Our target is 7,8-dihydroneopterin aldolase from Balneolaceae.

Here is its sequence: METLTLKSIRLKGYHGYYEEEREQGNDFEVDIIFSADLRKAGETDQLEDTIDYQEVLAIIKKVMNGPSLNLIETLAKRIGDQLFEQFSAVSSLKVSVRKLQPPLDVETAYSEITMRWQR

And here is the starting 64-residue minibinder: NDPLEAGLNPRDRRKYRKLRRKRRRSKRRLRQYESGERATTDREYQFVIMRIRNLKRRMQKLLQ

Here is the predicted structure of the unmutated complex.
Amino acid sequence: METLTLKSIRLKGYHGYYEEEREQGNDFEVDIIFSADLRKAGETDQLEDTIDYQEVLAIIKKVMNGPSLNLIETLAKRIGDQLFEQFSAVSSLKVSVRKLQPPLDVETAYSEITMRWQR
Amino acid sequence: NDPLEAGLNPRDRRKYRKLRRKRRRSKRRLRQYESGERATTDREYQFVIMRIRNLKRRMQKLLQ
């Protein structure tokens, strides 16, 4: 099983627990790691034999540009559920969502949730 | 005009201006709470104060 990673996908989103942050928005990063048999794609050099990044990004953007959600756990679950449903050949999936520069009274680079799917 | 940005390189100046715009927006919301123009809760009010402080600290860090 090979891994295919889209790392540090940067997006602005209008998600957060507080009304002010849902109106002003927050900066997010998303990591996606697929585990799948990708040896055929390496032999054929054909897009249909791999995981199409444009389809992956479309799902991430749909969630991140969608209606406001309160928690990064919810964002990660929505992204992962849809990716895992879309890409049935994937044996496992790992999704990380980071909310950058959360406004805490101690300097914090981000808060991060990581969730896993397994067949 | 903010004379503090004059010493920043172009990339950091863009970041500084973005943070300043965000902070101005948050301060406007705080004024709305304090005038009664917008309803709030204690938790929401304290969050806005925290965001204003956080943005100031990040702006100051760019000036280092």
């Amino acid at each position: 099983m090979e891994t295919l990673t889209l790392k540090s996908i940067r997006l602005k989103g209008y998600h957060g627990y507080y009304e002010e942050e849902r109106e002003q928005g927050n900066d997010f990063e998303v990591d996606i790691i697929f585990s799948a048999d990708l040896r055929k794609a390496g032999e054929t050099d054909q897009l249909e034999d791999t995981i199409d990044y444009q389809e992956v990004l479309a799902i991430i953007k749909k969630v991140m540009n969608g209606p406001s959600l309160n928690l990064i756990e919810t964002l990660a679950k929505r992204i992962g559920d849809q990716l895992f449903e879309q890409f049935s050949a994937v044996s496992s999936l790992k999704v990380s969502v980071r909310k950058l520069q959360p406004p805490l009274d101690v300097e914090t680079a981000y808060s991060e949730i990581t969730m896993r799917w397994q067949r | 005009n903010d004379p503090l940005e004059a010493g920043l390189n172009p990339r950091d100046r863009r970041k500084y201006r973005k943070l300043r715009r965000k902070r101005r927006r948050s301060k406007r919301r705080l004024r709305q709470y304090e005038s009664g123009e917008r309803a709030t809760t204690d938790r929401e009010y304290q969050f806005v104060i925290m965001r204003i402080r956080n943005l100031k600290r990040r702006m100051q860090k760019l000036l280092q």

All structures are predicted, and the binding outcomes are computed from them rather than measured.

We begin with E44R, in binder helix 3, where the glutamate rests against the target's Y18 and E19 and hydrogen-bonds to the backbone of E19 and E20. Predicted binding is diminished by the swap. Arginine keeps only the Y18 contact, so those backbone bonds probably outweigh the cost of placing a glutamate near target E19. The starting design remains our parent sequence, the best so far.

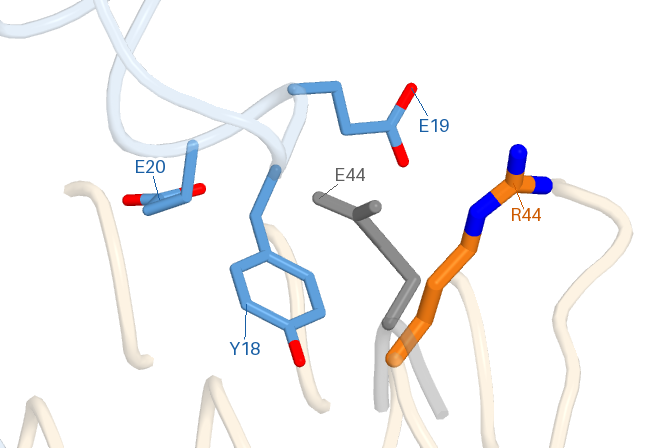
E44R beside target Y18, E19 and E20, with the old side chain gray, the new one orange and target residues blue. Each close-up shows one of several predicted models, with close polar atoms joined by dashes; the text counts only contacts that most of the models share.

The next mutant combines M50E, R51F and R57Q in helix 3. M50 lies against target L104 and D105, R51 forms a salt bridge with target E20, and R57 touches target E107. This form is predicted to perform on a par with the parent sequence, which we keep. E50 retains D105, F51 meets target E20, Q24 and P103, and Q57 has no stable partner. Gains and losses may cancel, but we cannot separate them.

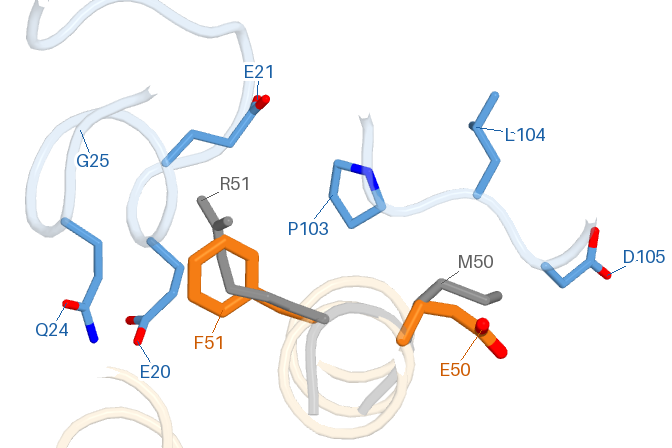
R51F and M50E near target E20, Q24, P103, L104 and D105.

Now take M50P alone, replacing the methionine that covers target L104 and D105. Computed binding is far weaker, and we drop the swap. No reliable bound arrangement emerges. Proline lacks the backbone NH that a helix needs, so it probably distorts helix 3.

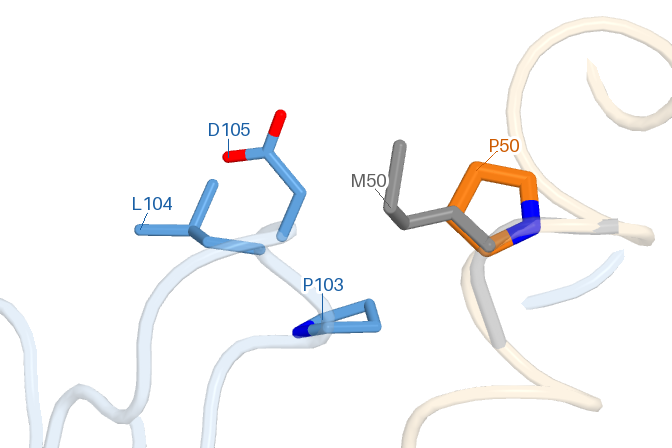
M50P laid onto the parent's pose, with target P103, L104 and D105.

Over in helix 2 we examine R25Q, where the arginine leans on target Q24. Predicted binding is essentially unaffected, so the parent sequence stays. Glutamine reaches Q24 too, which suggests that this contact needs no positive charge.

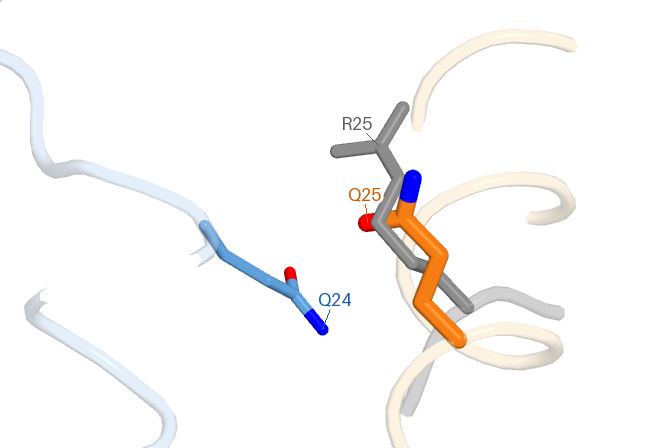
R25Q next to target Q24.

K61R, toward the end of helix 3, changes a lysine that pairs with target E107. The modelled mutant performs about as well as the parent sequence and is not carried forward. Arginine makes the same salt bridge, so either positive side chain seems to serve.

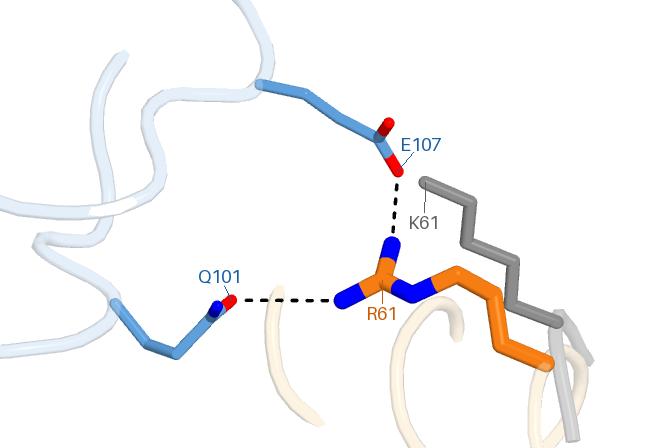
K61R with target Q101 and E107.

With R43F, we replace a helix 3 arginine that lies against target Y18. The calculation gives weaker binding, and we keep arginine. Phenylalanine only grazes Y18, and the binder's neighboring E44 loses its bond to the backbone of target E20. A rigid ring may fit this tyrosine less well than a long, flexible side chain.

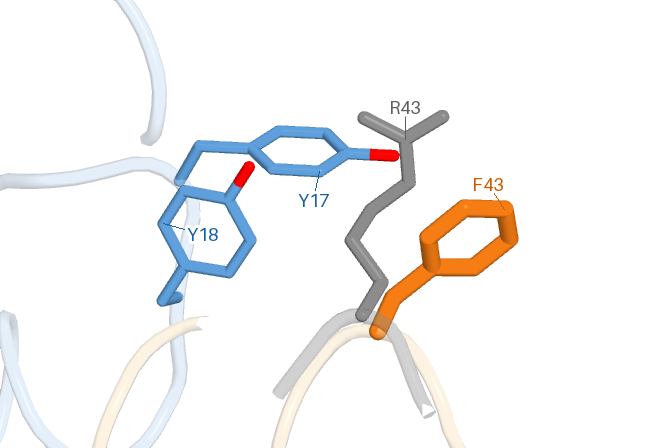
R43F beside target Y17 and Y18.

Next we examine N54V, at a helix 3 asparagine that touches target P103. Predicted binding is enhanced, and this mutant becomes the parent sequence. Valine sits against target D105, while binder M50 gains target P103, binder R43 gains target Y17, and binder R58 bonds to the backbone of target P102. The benefit may come from the whole helix settling differently against these loops.

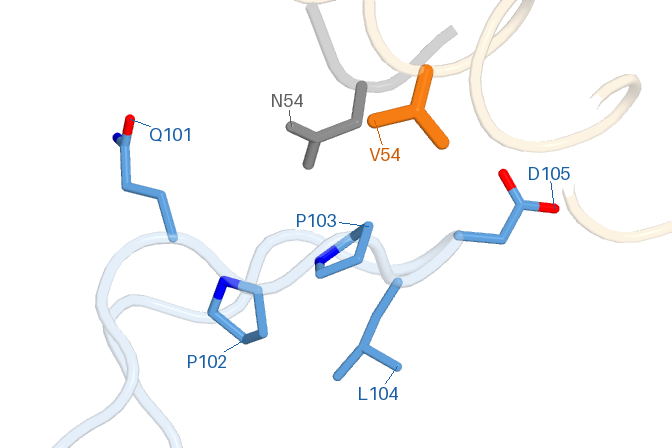
N54V along the target loop from Q101 to D105.

Back at position 44, we try E44F. The glutamate now touches target Y18 and bonds to the backbone of E19. This form is predicted to perform far worse than the parent sequence, so we discard it. It cannot be placed on the target with confidence, leaving no contacts to read. Like arginine, though, phenylalanine has no side-chain group to accept a backbone hydrogen bond, which could explain both results.

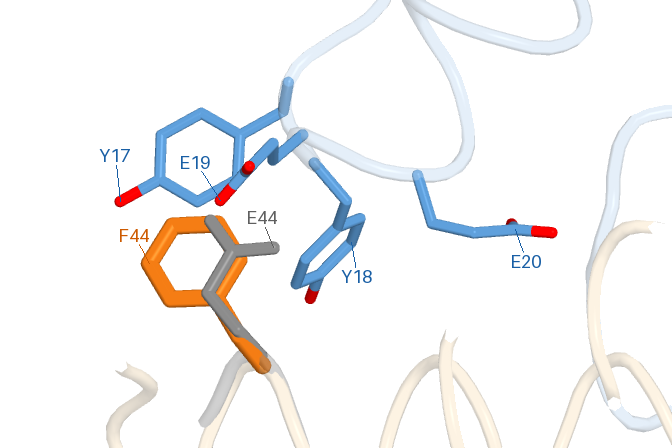
E44F laid onto the parent's pose, with target Y17, Y18, E19 and E20.

S26L changes a helix 2 serine that hydrogen-bonds to target E20 and Q24. Computed binding is weaker, and serine stays. Leucine touches E20 but makes neither bond, and binder K22 loses its hold on Q24. This polar spot seems to suit a small hydroxyl better than a bulky hydrocarbon.

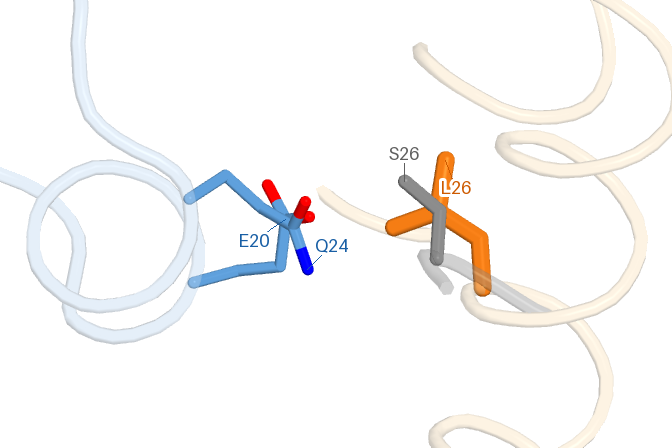
S26L near target E20 and Q24.

Now consider R51L in helix 3, where arginine pairs with target E20 and rests on P103. Modelled binding is enhanced, and the swap joins N54V in the parent sequence. Leucine only brushes target E20, Q24 and P103. However, binder R29 now forms a salt bridge with E20, binder S26 adds a backbone hydrogen bond to it, and binder R43 bonds to target Y17. Perhaps removing the arginine frees E20 for helix 2.

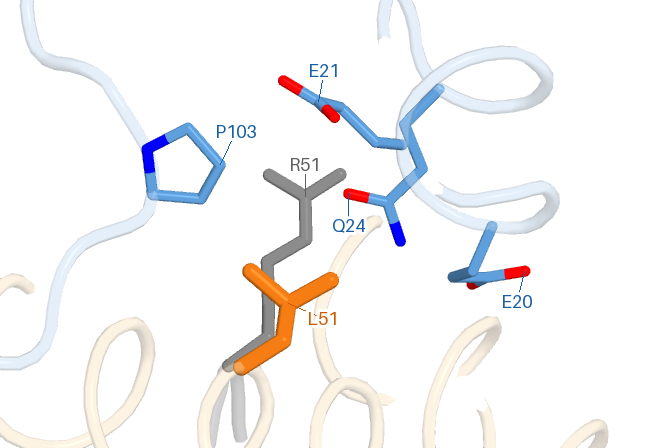
R51L among target E20, E21, Q24 and P103.

R25K alters the helix 2 arginine that currently bonds to the backbone of target E23. In the prediction, this form performs on a par with the parent sequence, and we set it aside. Lysine makes just glancing contact with target E20, E23 and Q24, so arginine's bond apparently contributes little.

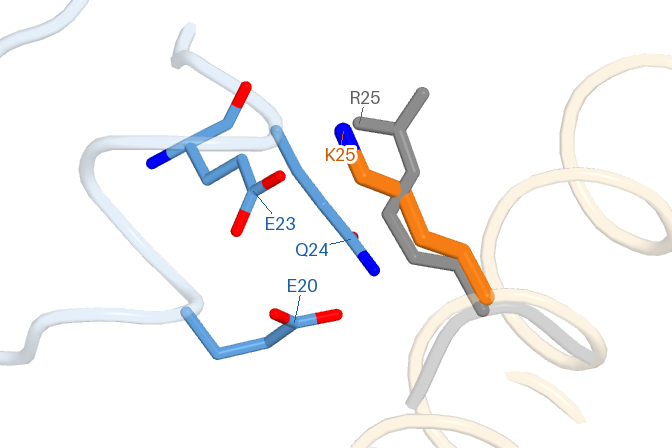
R25K with target E20, E23 and Q24.

Next comes F47L, in helix 3, where the ring lies against target Y18, E21 and P103. Computed binding is far weaker, so phenylalanine stays. Leucine holds only Y18, and binder R43 loses its bond to target Y17. The smaller side chain probably cannot span these separate stretches of the target.

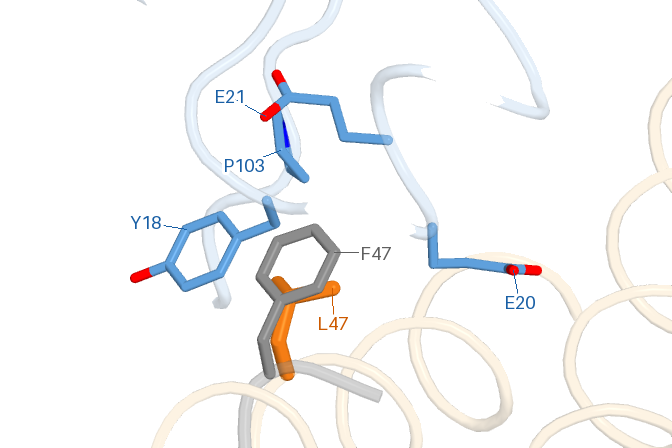
F47L among target Y18, E20, E21 and P103.

Here we examine R25K, Q32E and V54H together. In helix 2, R25 bonds to the backbone of target E23 and Q32 has no lasting contact, while V54 in helix 3 now just skims target L104 and D105. Predicted binding is enhanced, and all three swaps enter the parent sequence. K25 forms salt bridges with target E20 and E23, E32 remains unengaged, and H54 rests on target P103 while bonding to the backbone of Q101. R25K alone made no clear difference, so the gain probably needs at least one of its companions.

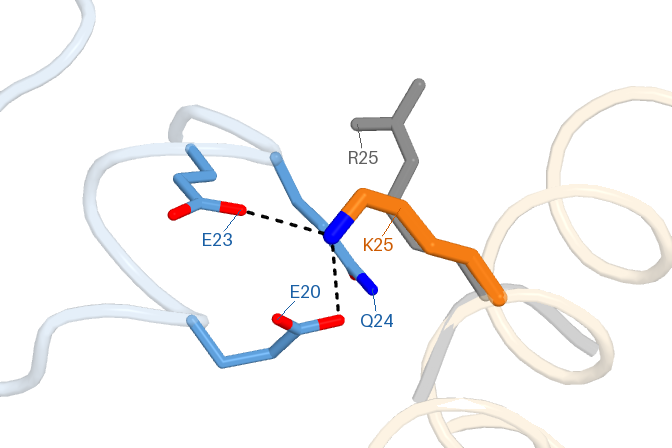
R25K in the triple mutant, with target E20, E23 and Q24.

R31Q removes a charge from helix 2, at a position with no consistent target contact. This form is expected to perform on a par with the parent sequence, which we retain. Glutamine finds no partner either, presumably because the site lies outside the interface.

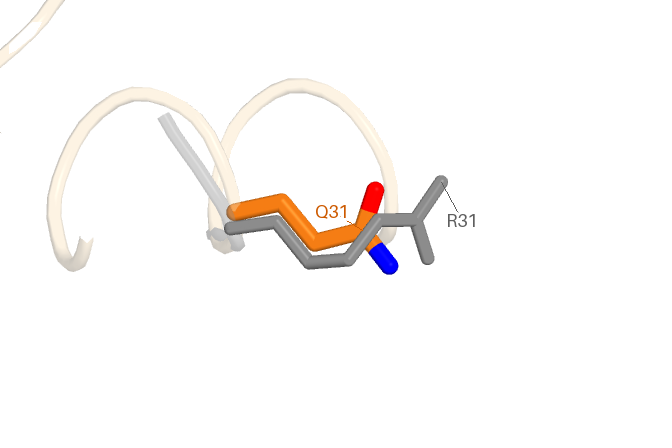
R31Q, with no target residue close enough to draw.

R53E reverses a charge in helix 3, at another arginine without a regular partner on the target. Computed binding is essentially unaltered, and the parent sequence stands. Glutamate is likewise unengaged, so charge here seems to matter little.

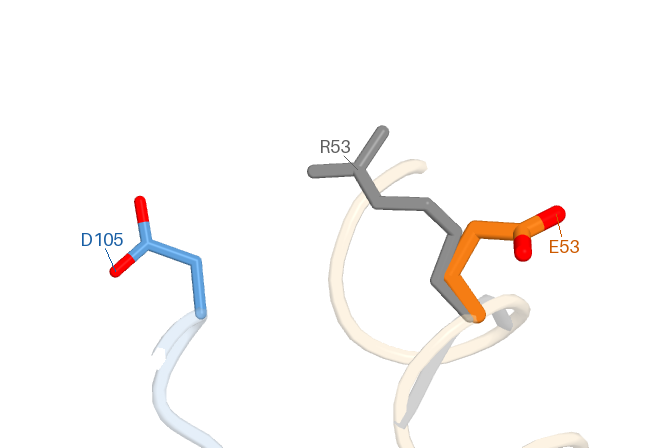
R53E with target D105.

We return to the phenylalanine spanning target Y18, E21 and P103, and examine F47H. Predicted binding is greatly diminished, and we reject the swap. Histidine keeps Y18 and E21 and even bonds to target E20, but it misses P103, and binder K25 loses its salt bridge to E20. Leucine also missed P103, which suggests that this site needs the reach of a large, nonpolar ring.

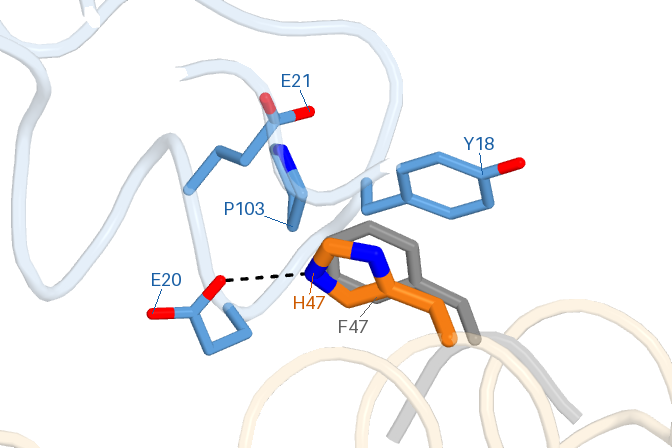
F47H among target Y18, E20, E21 and P103.

H54S replaces the helix 3 histidine that touches target P103 and bonds to the backbone of Q101. The modelled mutant performs far worse than the parent sequence, so histidine stays. Serine still touches P103 but loses the bond, and binder L51 slips off target E20. Serine is probably too short to reach that backbone, and it also lacks the nonpolar bulk that valine offered.

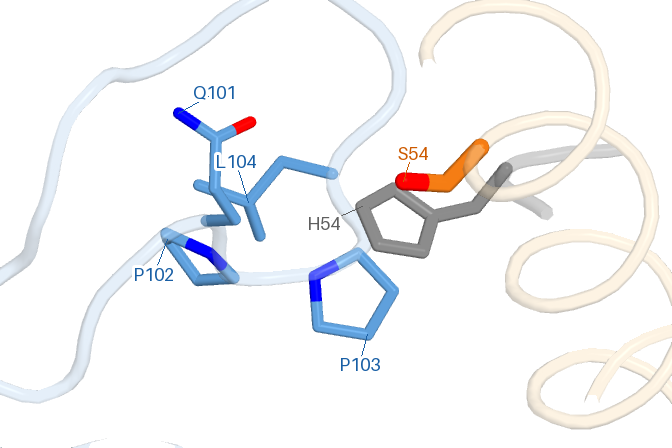
H54S beside target Q101, P102, P103 and L104.

K22T changes a helix 2 lysine that lies against target Q24, shares a backbone hydrogen bond with it, and sits near the like-charged target K12. Computed binding is far weaker, and we keep lysine. Threonine still touches Q24, but the bond disappears, as do the salt bridges from binder K25 to target E20 and E23. Those losses likely outweigh any relief from repulsion.

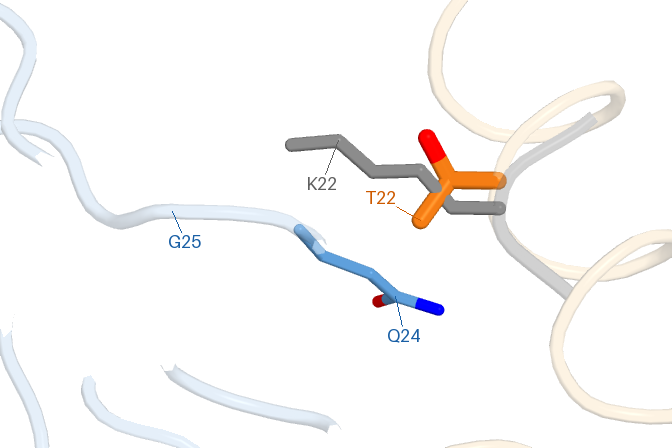
K22T near target Q24 and G25.

Our best design therefore carries R25K, Q32E, R51L and N54H, the last reached by way of valine. It is predicted to bind far better than the starting design, and its interface is modelled with confidence.

Here is its sequence: NDPLEAGLNPRDRRKYRKLRRKRRKSKRRLREYESGERATTDREYQFVIMLIRHLKRRMQKLLQ

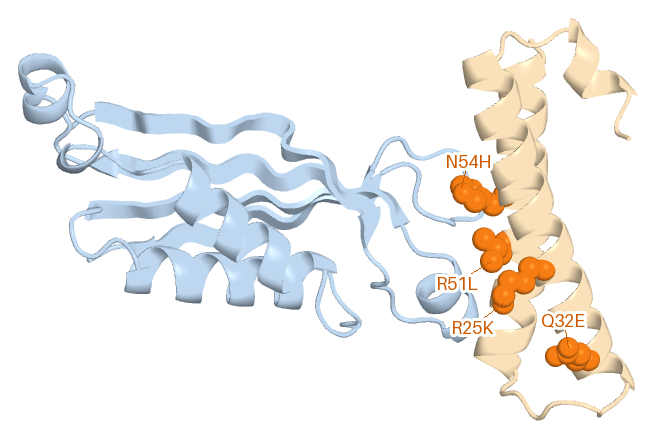
The final complex, with the target pale blue, the binder pale orange and side chains that differ from the start as orange spheres.

So what does this target want from a binder? Along helix 3, the predictions favor phenylalanine at 47 to span target Y18, E21 and P103, glutamate at 44 to bond to the backbone of target E19 and E20, and arginine at 43 against target Y18. They favor histidine at 54, reaching the backbone of target Q101, and leucine over arginine at 51.

Along helix 2, they favor a polar face, with lysine at 22 and a small serine at 26 holding target Q24. Binder K25 and R29 meet the acidic target E20 and E23, although single swaps at 25 change little. Positions 31 and 53 look tolerant, and 61 takes lysine or arginine.

The predictions argue against proline at 50, a smaller or more polar residue at 47, phenylalanine at 43, leucine at 26 and serine at 54. They also caution against replacing binder E44 or K22 merely because a like charge sits nearby, since the hydrogen bonds at those positions appear to be worth more than the repulsion costs.